Reshaping a minibinder against a fructose-specific IIA protein

The surface this binder covers is a helical face bearing leucine and alanine side chains, next to a polar patch of histidine, arginine, lysine and glutamate. It belongs to the fructose-specific IIA component of the phosphotransferase system (PTS) of Liquorilactobacillus.

Target sequence: MKLESLENFLDKKTIIVNLAANTKDEVIKELAKRFYDEGYINSIDEFVAAVYEREKEGVTGIGNHVAIPHGKSSTVRENGVSIAILNHEIEWESLDDTGAKVVVLFDVGDGSNGSKEHLKMLSIFARKLGKKKVINSLLKAKTVDDVIDAFRD

Starting minibinder, 89 residues: MTEEERIVFRALKGLIPWLKRQLRLRYREKLRKGGSSKSKKKAKKFYKKLKKKLDGYEAIEEDDDVDVDELLENLVSLEFPIDSIESMF

The binder's first helix lays I7 and V8 against target A126, L15 against target H70 and L122, and W18 among target R54, E57, H70, K72 and H118. Its third helix brings L72 and V76 onto target L119, while binder D69 and D83 form salt bridges with target R127 and K72, respectively.

All structures and changes in binding described here are computed, and none has been checked by experiment. Each step makes its substitutions in the incumbent, the best design so far, and is judged against it.

Step 1. The predicted affinity conferred by R21→V exceeds that of the starting design. In the first helix, binder R21 forms a salt bridge with target E53 and leans on target E57. Valine gives up the bridge but keeps the E57 contact, and binder L15 gains a contact with target H118. An exposed salt bridge may be worth little once the cost of ordering and desolvating a long side chain is paid. The V21 design becomes the incumbent.

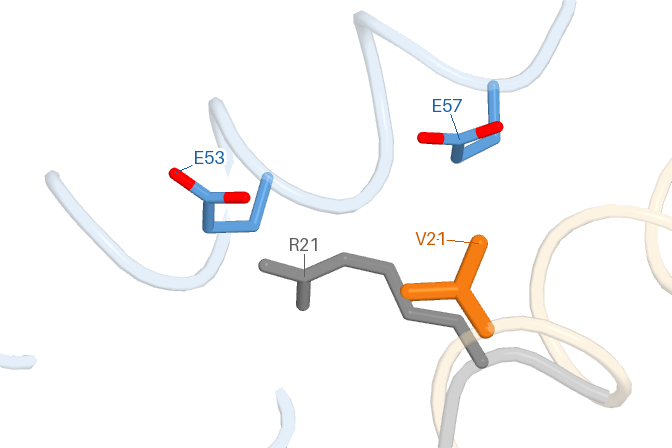
R21→V beside target E53 and E57, with the old side chain in gray, the new one in orange and target residues in blue. The close-ups each come from a single predicted structure, whose polar contacts are dashed; some don't hold up in repeat predictions, and the text doesn't count them.

Step 2. What E4→Y and L72→F do to predicted binding is weaken it greatly. Binder E4, early in the first helix, lies against target K131, and binder L72 rests on target L119 and S123. The variant cannot be placed reliably on the target. Lost charge or added bulk could be responsible, and neither substitution is kept.

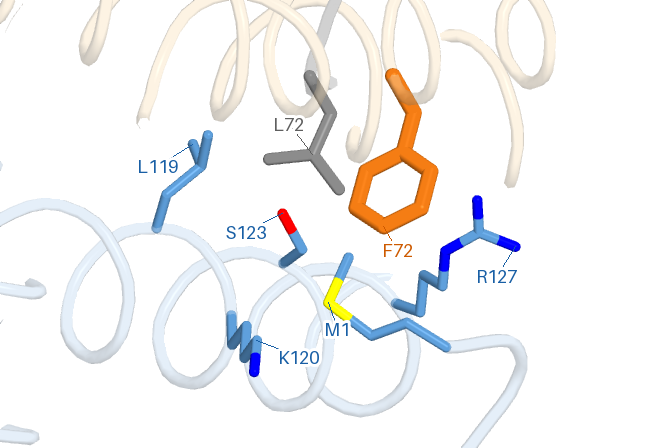
L72→F with target L119, K120, S123 and R127.

Step 3. Applied to this binder, V8→I and W18→F are predicted to be highly detrimental to binding. Binder V8 sits against target A126 and R127, while binder W18 spans the polar patch. Both substitutions look conservative, one adding a carbon and the other shrinking an aromatic side chain, yet no dependable complex emerges to show what goes amiss. The incumbent stands.

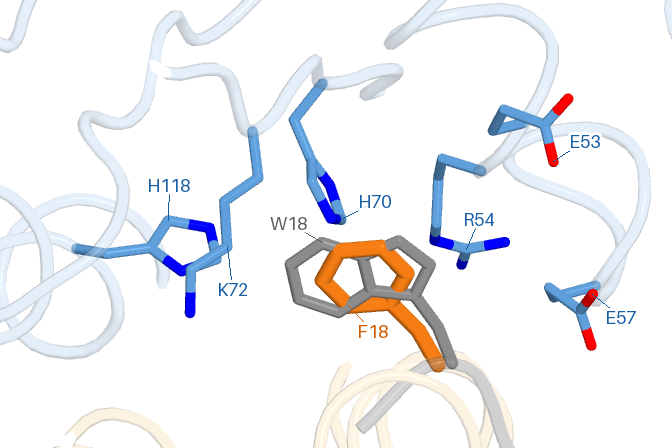
W18→F among target R54, E57, H70, K72 and H118.

Step 4. With I7→F and L15→W in place, the target is predicted to be engaged about as well as by the incumbent. Binder I7 touches only target G130, whereas phenylalanine also reaches I62, N64, A126 and L129. At binder position 15, tryptophan keeps target H118 and L119 and trades R54 for H70. Binder A11 gains target L122, and binder W18 gains target E53 but loses E57 and H70. Gains and losses may cancel, and the pair is not adopted.

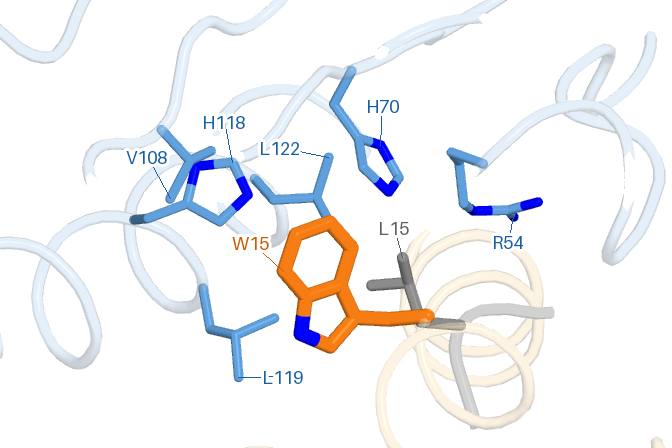
L15→W with target R54, H70, H118, L119 and L122.

Step 5. The computed affinity conferred by E5→M and L15→R falls far short of the incumbent's. Binder E5 only grazes target R127, but binder L15 nestles against target R54, H118 and L119. The variant has no trustworthy bound arrangement. Repulsion between the new arginine and target R54 is a plausible cause, though it is not tested alone. Both substitutions are dropped.

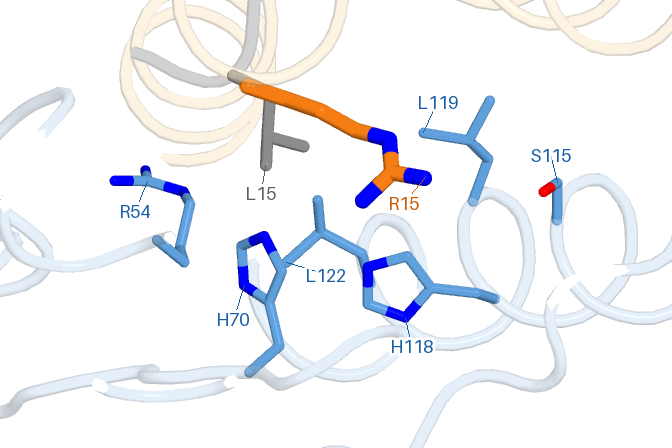
L15→R with target R54, H70, H118 and L119.

Step 6. What E5→D and P17→Y do to modelled binding is weaken it sharply. Both original residues are marginal contacts in the first helix, E5 brushing target R127 and P17 brushing target E57. Such light contacts do not explain the loss, and the variant's position on the target is uncertain. The incumbent is unchanged.

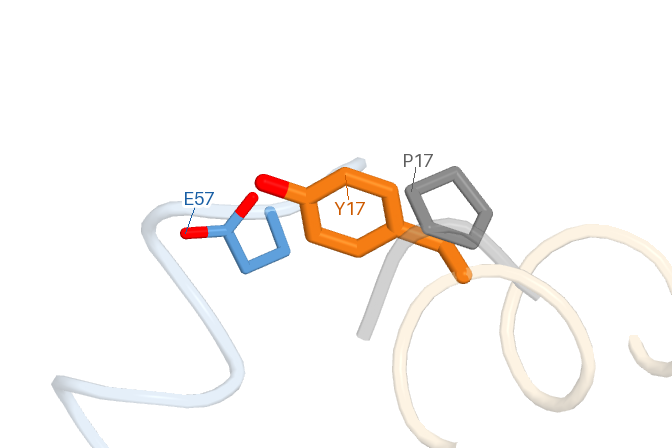
P17→Y near target E57, with the variant laid onto the earlier design's pose.

Step 7. Applied together, R10→E and W18→Y are predicted to be very harmful to binding. Binder R10 lies along target L95 in a loop, and binder W18 covers the patch around target H70. The pair reverses a charge and exchanges the broad indole for a phenol. Without a credible model of the complex, neither can be singled out, and both are discarded.

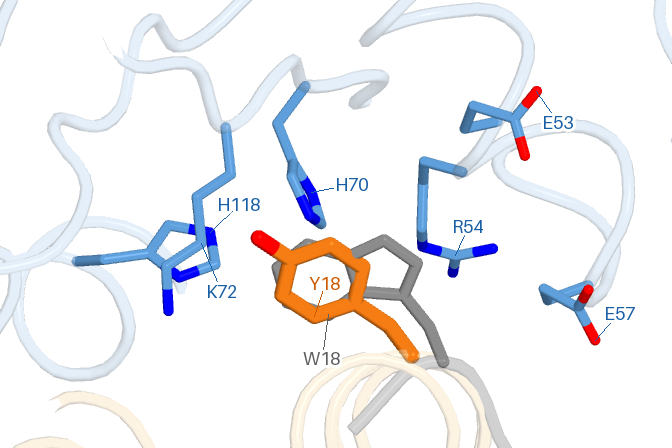
W18→Y superimposed on the earlier design's pose, with target R54, E57, H70 and K72.

Step 8. With E3→D in place, the binder is expected to engage the target about as well as the incumbent does. Neither acid makes a lasting target contact from this spot at the start of the first helix. Neighbouring binder E4 gains a salt bridge with target K131, apparently to little effect, and E3 stays.

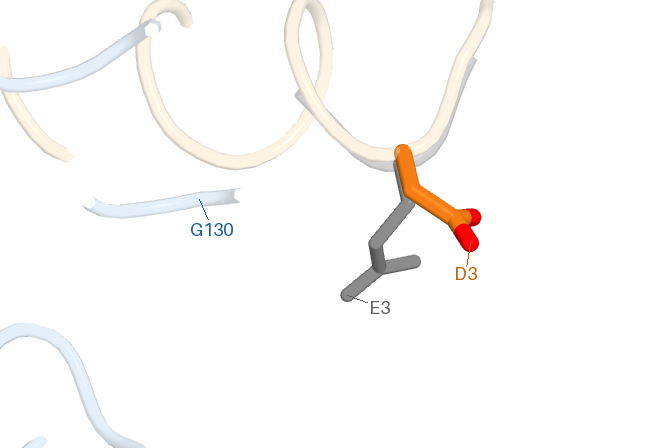
E3→D with target G130.

Step 9. The predicted affinity conferred by I7→H and L72→W trails the incumbent's by a wide margin. Binder I7 meets target G130 and binder L72 meets target L119 and S123, but their replacements cannot be located with confidence. As in step 2, an aromatic residue at position 72 accompanies a large loss. This suggests limited room against the target helix, although each case includes another substitution. Neither change is kept.

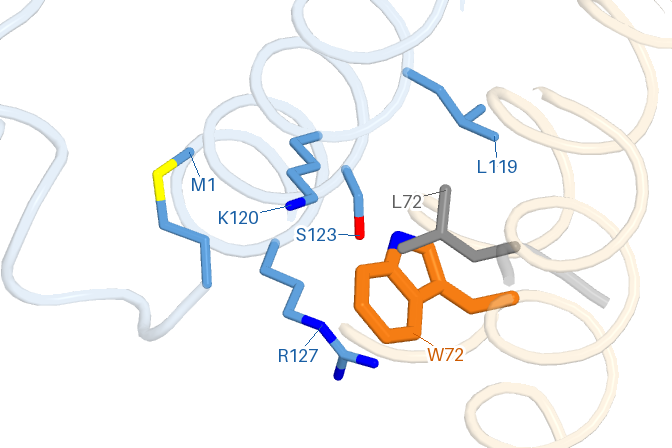
L72→W with target L119, K120, S123 and R127.

Step 10. What E5→Y and W18→E do to computed binding is weaken it severely, leaving no well-defined complex. Binder E5 hardly reaches target R127, so suspicion falls more naturally on binder position 18. Glutamate there would remove a broad aromatic face and bring a negative charge near target E57. The incumbent holds.

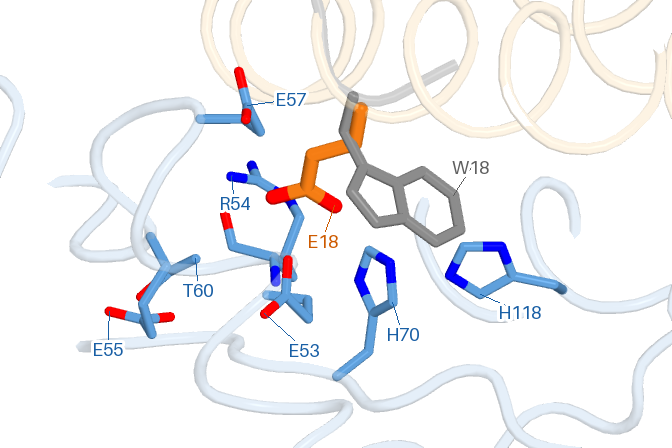
W18→E laid onto the earlier design's pose, with target E53, R54, E57 and H70.

Step 11. In this binder, V8→D and D69→I are predicted to be strongly detrimental to binding. Aspartate puts a charge where binder V8 fits against target A126 and R127, and isoleucine cannot make the salt bridge from binder D69 to that same arginine. Either could explain why the variant finds no convincing placement, and both are set aside.

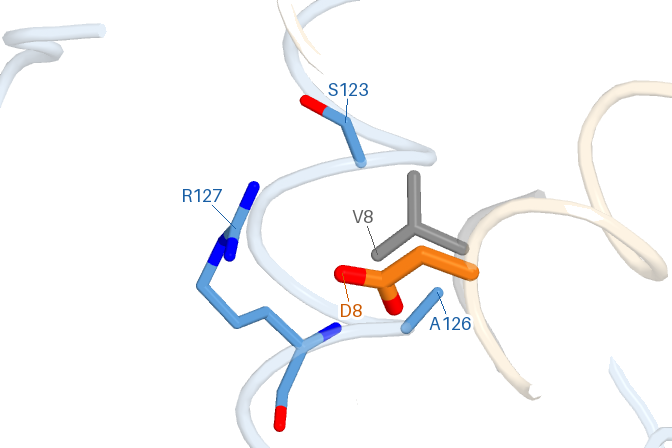
V8→D overlaid on the earlier design's pose, with target S123, A126 and R127.

Step 12. With L15→P and W18→F in place, predicted engagement of the target is far worse than with the incumbent. The original residues sit a helical turn apart and share target R54 and H118, while the variant's contacts cannot be established. Proline lacks the backbone hydrogen that a helix uses for bonding, so it may distort this stretch. The pair is rejected.

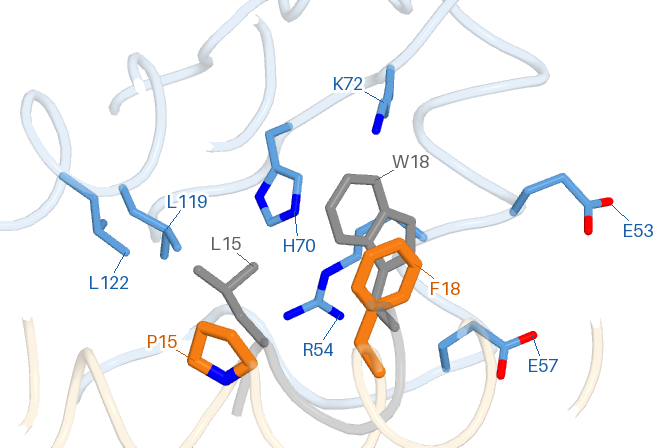
L15→P and W18→F with target R54, E57, H70, K72, L119 and L122.

Step 13. The predicted affinity conferred by L15→E and V21→A far exceeds that of the incumbent. Where leucine simply rests against target R54, H118 and L119, binder E15 forms a salt bridge with target R54, hydrogen-bonds to target H70 and lies against H70, L119 and L122. Binder A21 keeps the contact with target E57, and binder Q22 now touches and hydrogen-bonds to target K72. Glutamate seems the likelier contributor, since its carbon stem can meet the leucines while its charged tip meets the polar patch. Both substitutions enter the new incumbent.

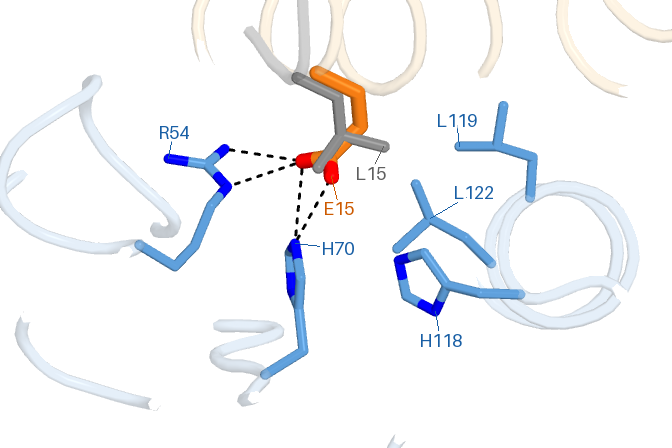
L15→E with target R54, H70, H118, L119 and L122.

Step 14. What V8→L does to predicted binding is leave it much as it is. Binder V8 contacts target S123, A126 and R127, and leucine retains S123 and R127 but loses A126. Binder Q22 also loses its close packing against target K72. The extra bulk brings no evident benefit, so V8 stays.

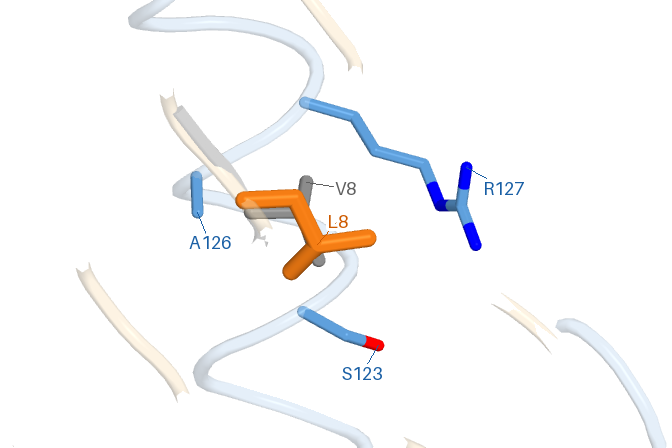
V8→L with target S123, A126 and R127.

Step 15. Applied to the incumbent, E15→L and L19→M are predicted to be detrimental to binding. The restored leucine touches target L119 and L122 but cannot bond to target R54 or H70. Binder Q22 loses its hold on target K72, although binder R26 gains a salt bridge with target D110. Binder position 19 only skims target L119 before and after, which points to the missing glutamate as the cause without proving it. E15 and L19 remain.

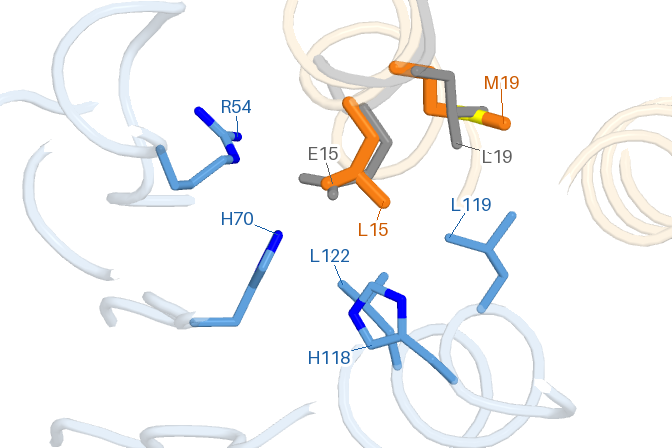
E15→L and L19→M with target R54, H70, L119 and L122.

Step 16. With T2→S and W18→F in place, the target is predicted to be engaged better than by the incumbent. Binder position 2, in a loop, has no persistent target contact in either form. Binder F18 keeps target R54, E57, H70 and K72 while releasing H118. Binder E15 now also presses against target R54, and binder Q22 loses its contacts with target K72. The smaller ring may let E15 settle closer, though S2 could contribute too. W18→F also appears in steps 3 and 12, so those losses may reflect its companion substitutions or the earlier background. Both changes are carried forward.

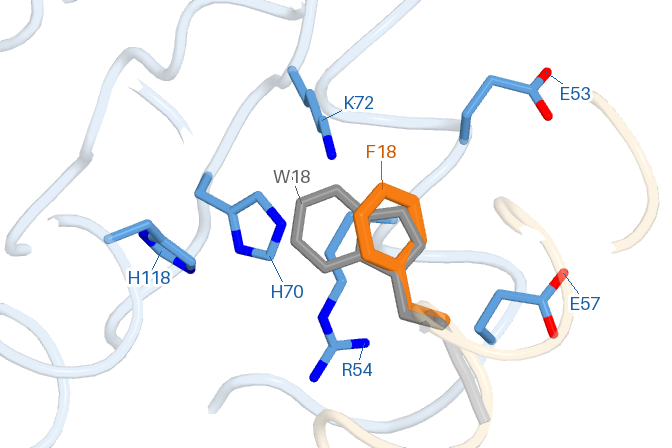
W18→F with target R54, E57, H70, K72 and H118.

Step 17. The modelled affinity conferred by V76→M roughly equals that of the incumbent. In the third helix, binder V76 now lies against target K120, and the longer methionine reaches target L119 as well. The added contact may only repay the cost of restraining a flexible side chain, and V76 is retained.

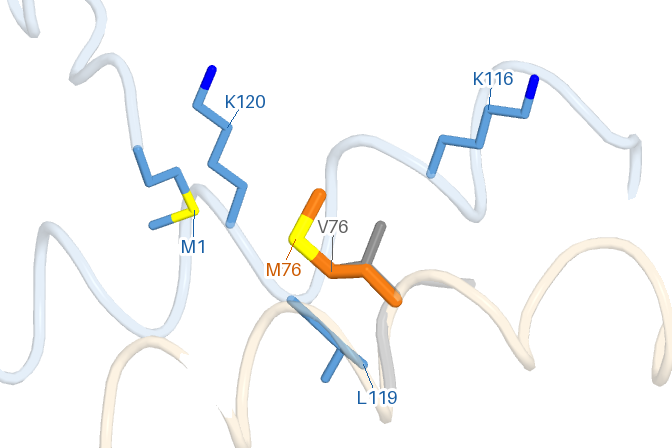
V76→M with target K116, L119 and K120.

The best design overall comes from step 16. It differs from the start by T2→S, L15→E, W18→F and R21→A, and is predicted to bind far better, through a confidently modelled interface.

Final sequence: MSEEERIVFRALKGEIPFLKAQLRLRYREKLRKGGSSKSKKKAKKFYKKLKKKLDGYEAIEEDDDVDVDELLENLVSLEFPIDSIESMF

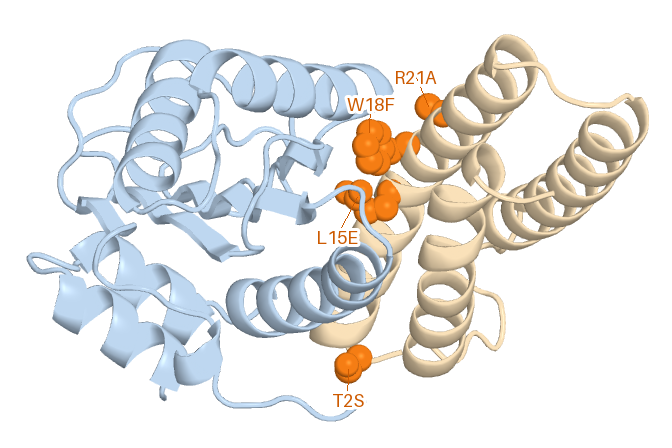
The whole final complex, with the target in pale blue, the binder in pale orange and the side chains that differ from the start as orange spheres.

Against this target, the predictions favor a first helix that presents glutamate at position 15, pairing with target R54 while lying against target L119 and L122. Beside that glutamate they favor phenylalanine at position 18, covering target R54, E57, H70 and K72, and a small nonpolar residue at position 21 against target E57. Hydrophobic residues at binder positions 7 and 8 cover the region around target A126, with no predicted gain from enlarging them.

In the third helix, the favored design keeps aliphatic L72 and V76 against the target helix, with binder E79 and F80 extending the contact toward target S115 and S112. Binder D69 and D83 supply acids for target R127 and K72. Of these positions only 76 is varied alone, so their roles rest mainly on the modelled structure.

The predictions disfavor designs with arginine or proline at binder position 15, an acid at 8 or 18, or an aromatic ring at 72. Each warning comes from paired substitutions and is therefore provisional. Extra contacts alone do not reliably raise predicted affinity, which appears to depend more on matching charge and size to the patch around target R54 and H70.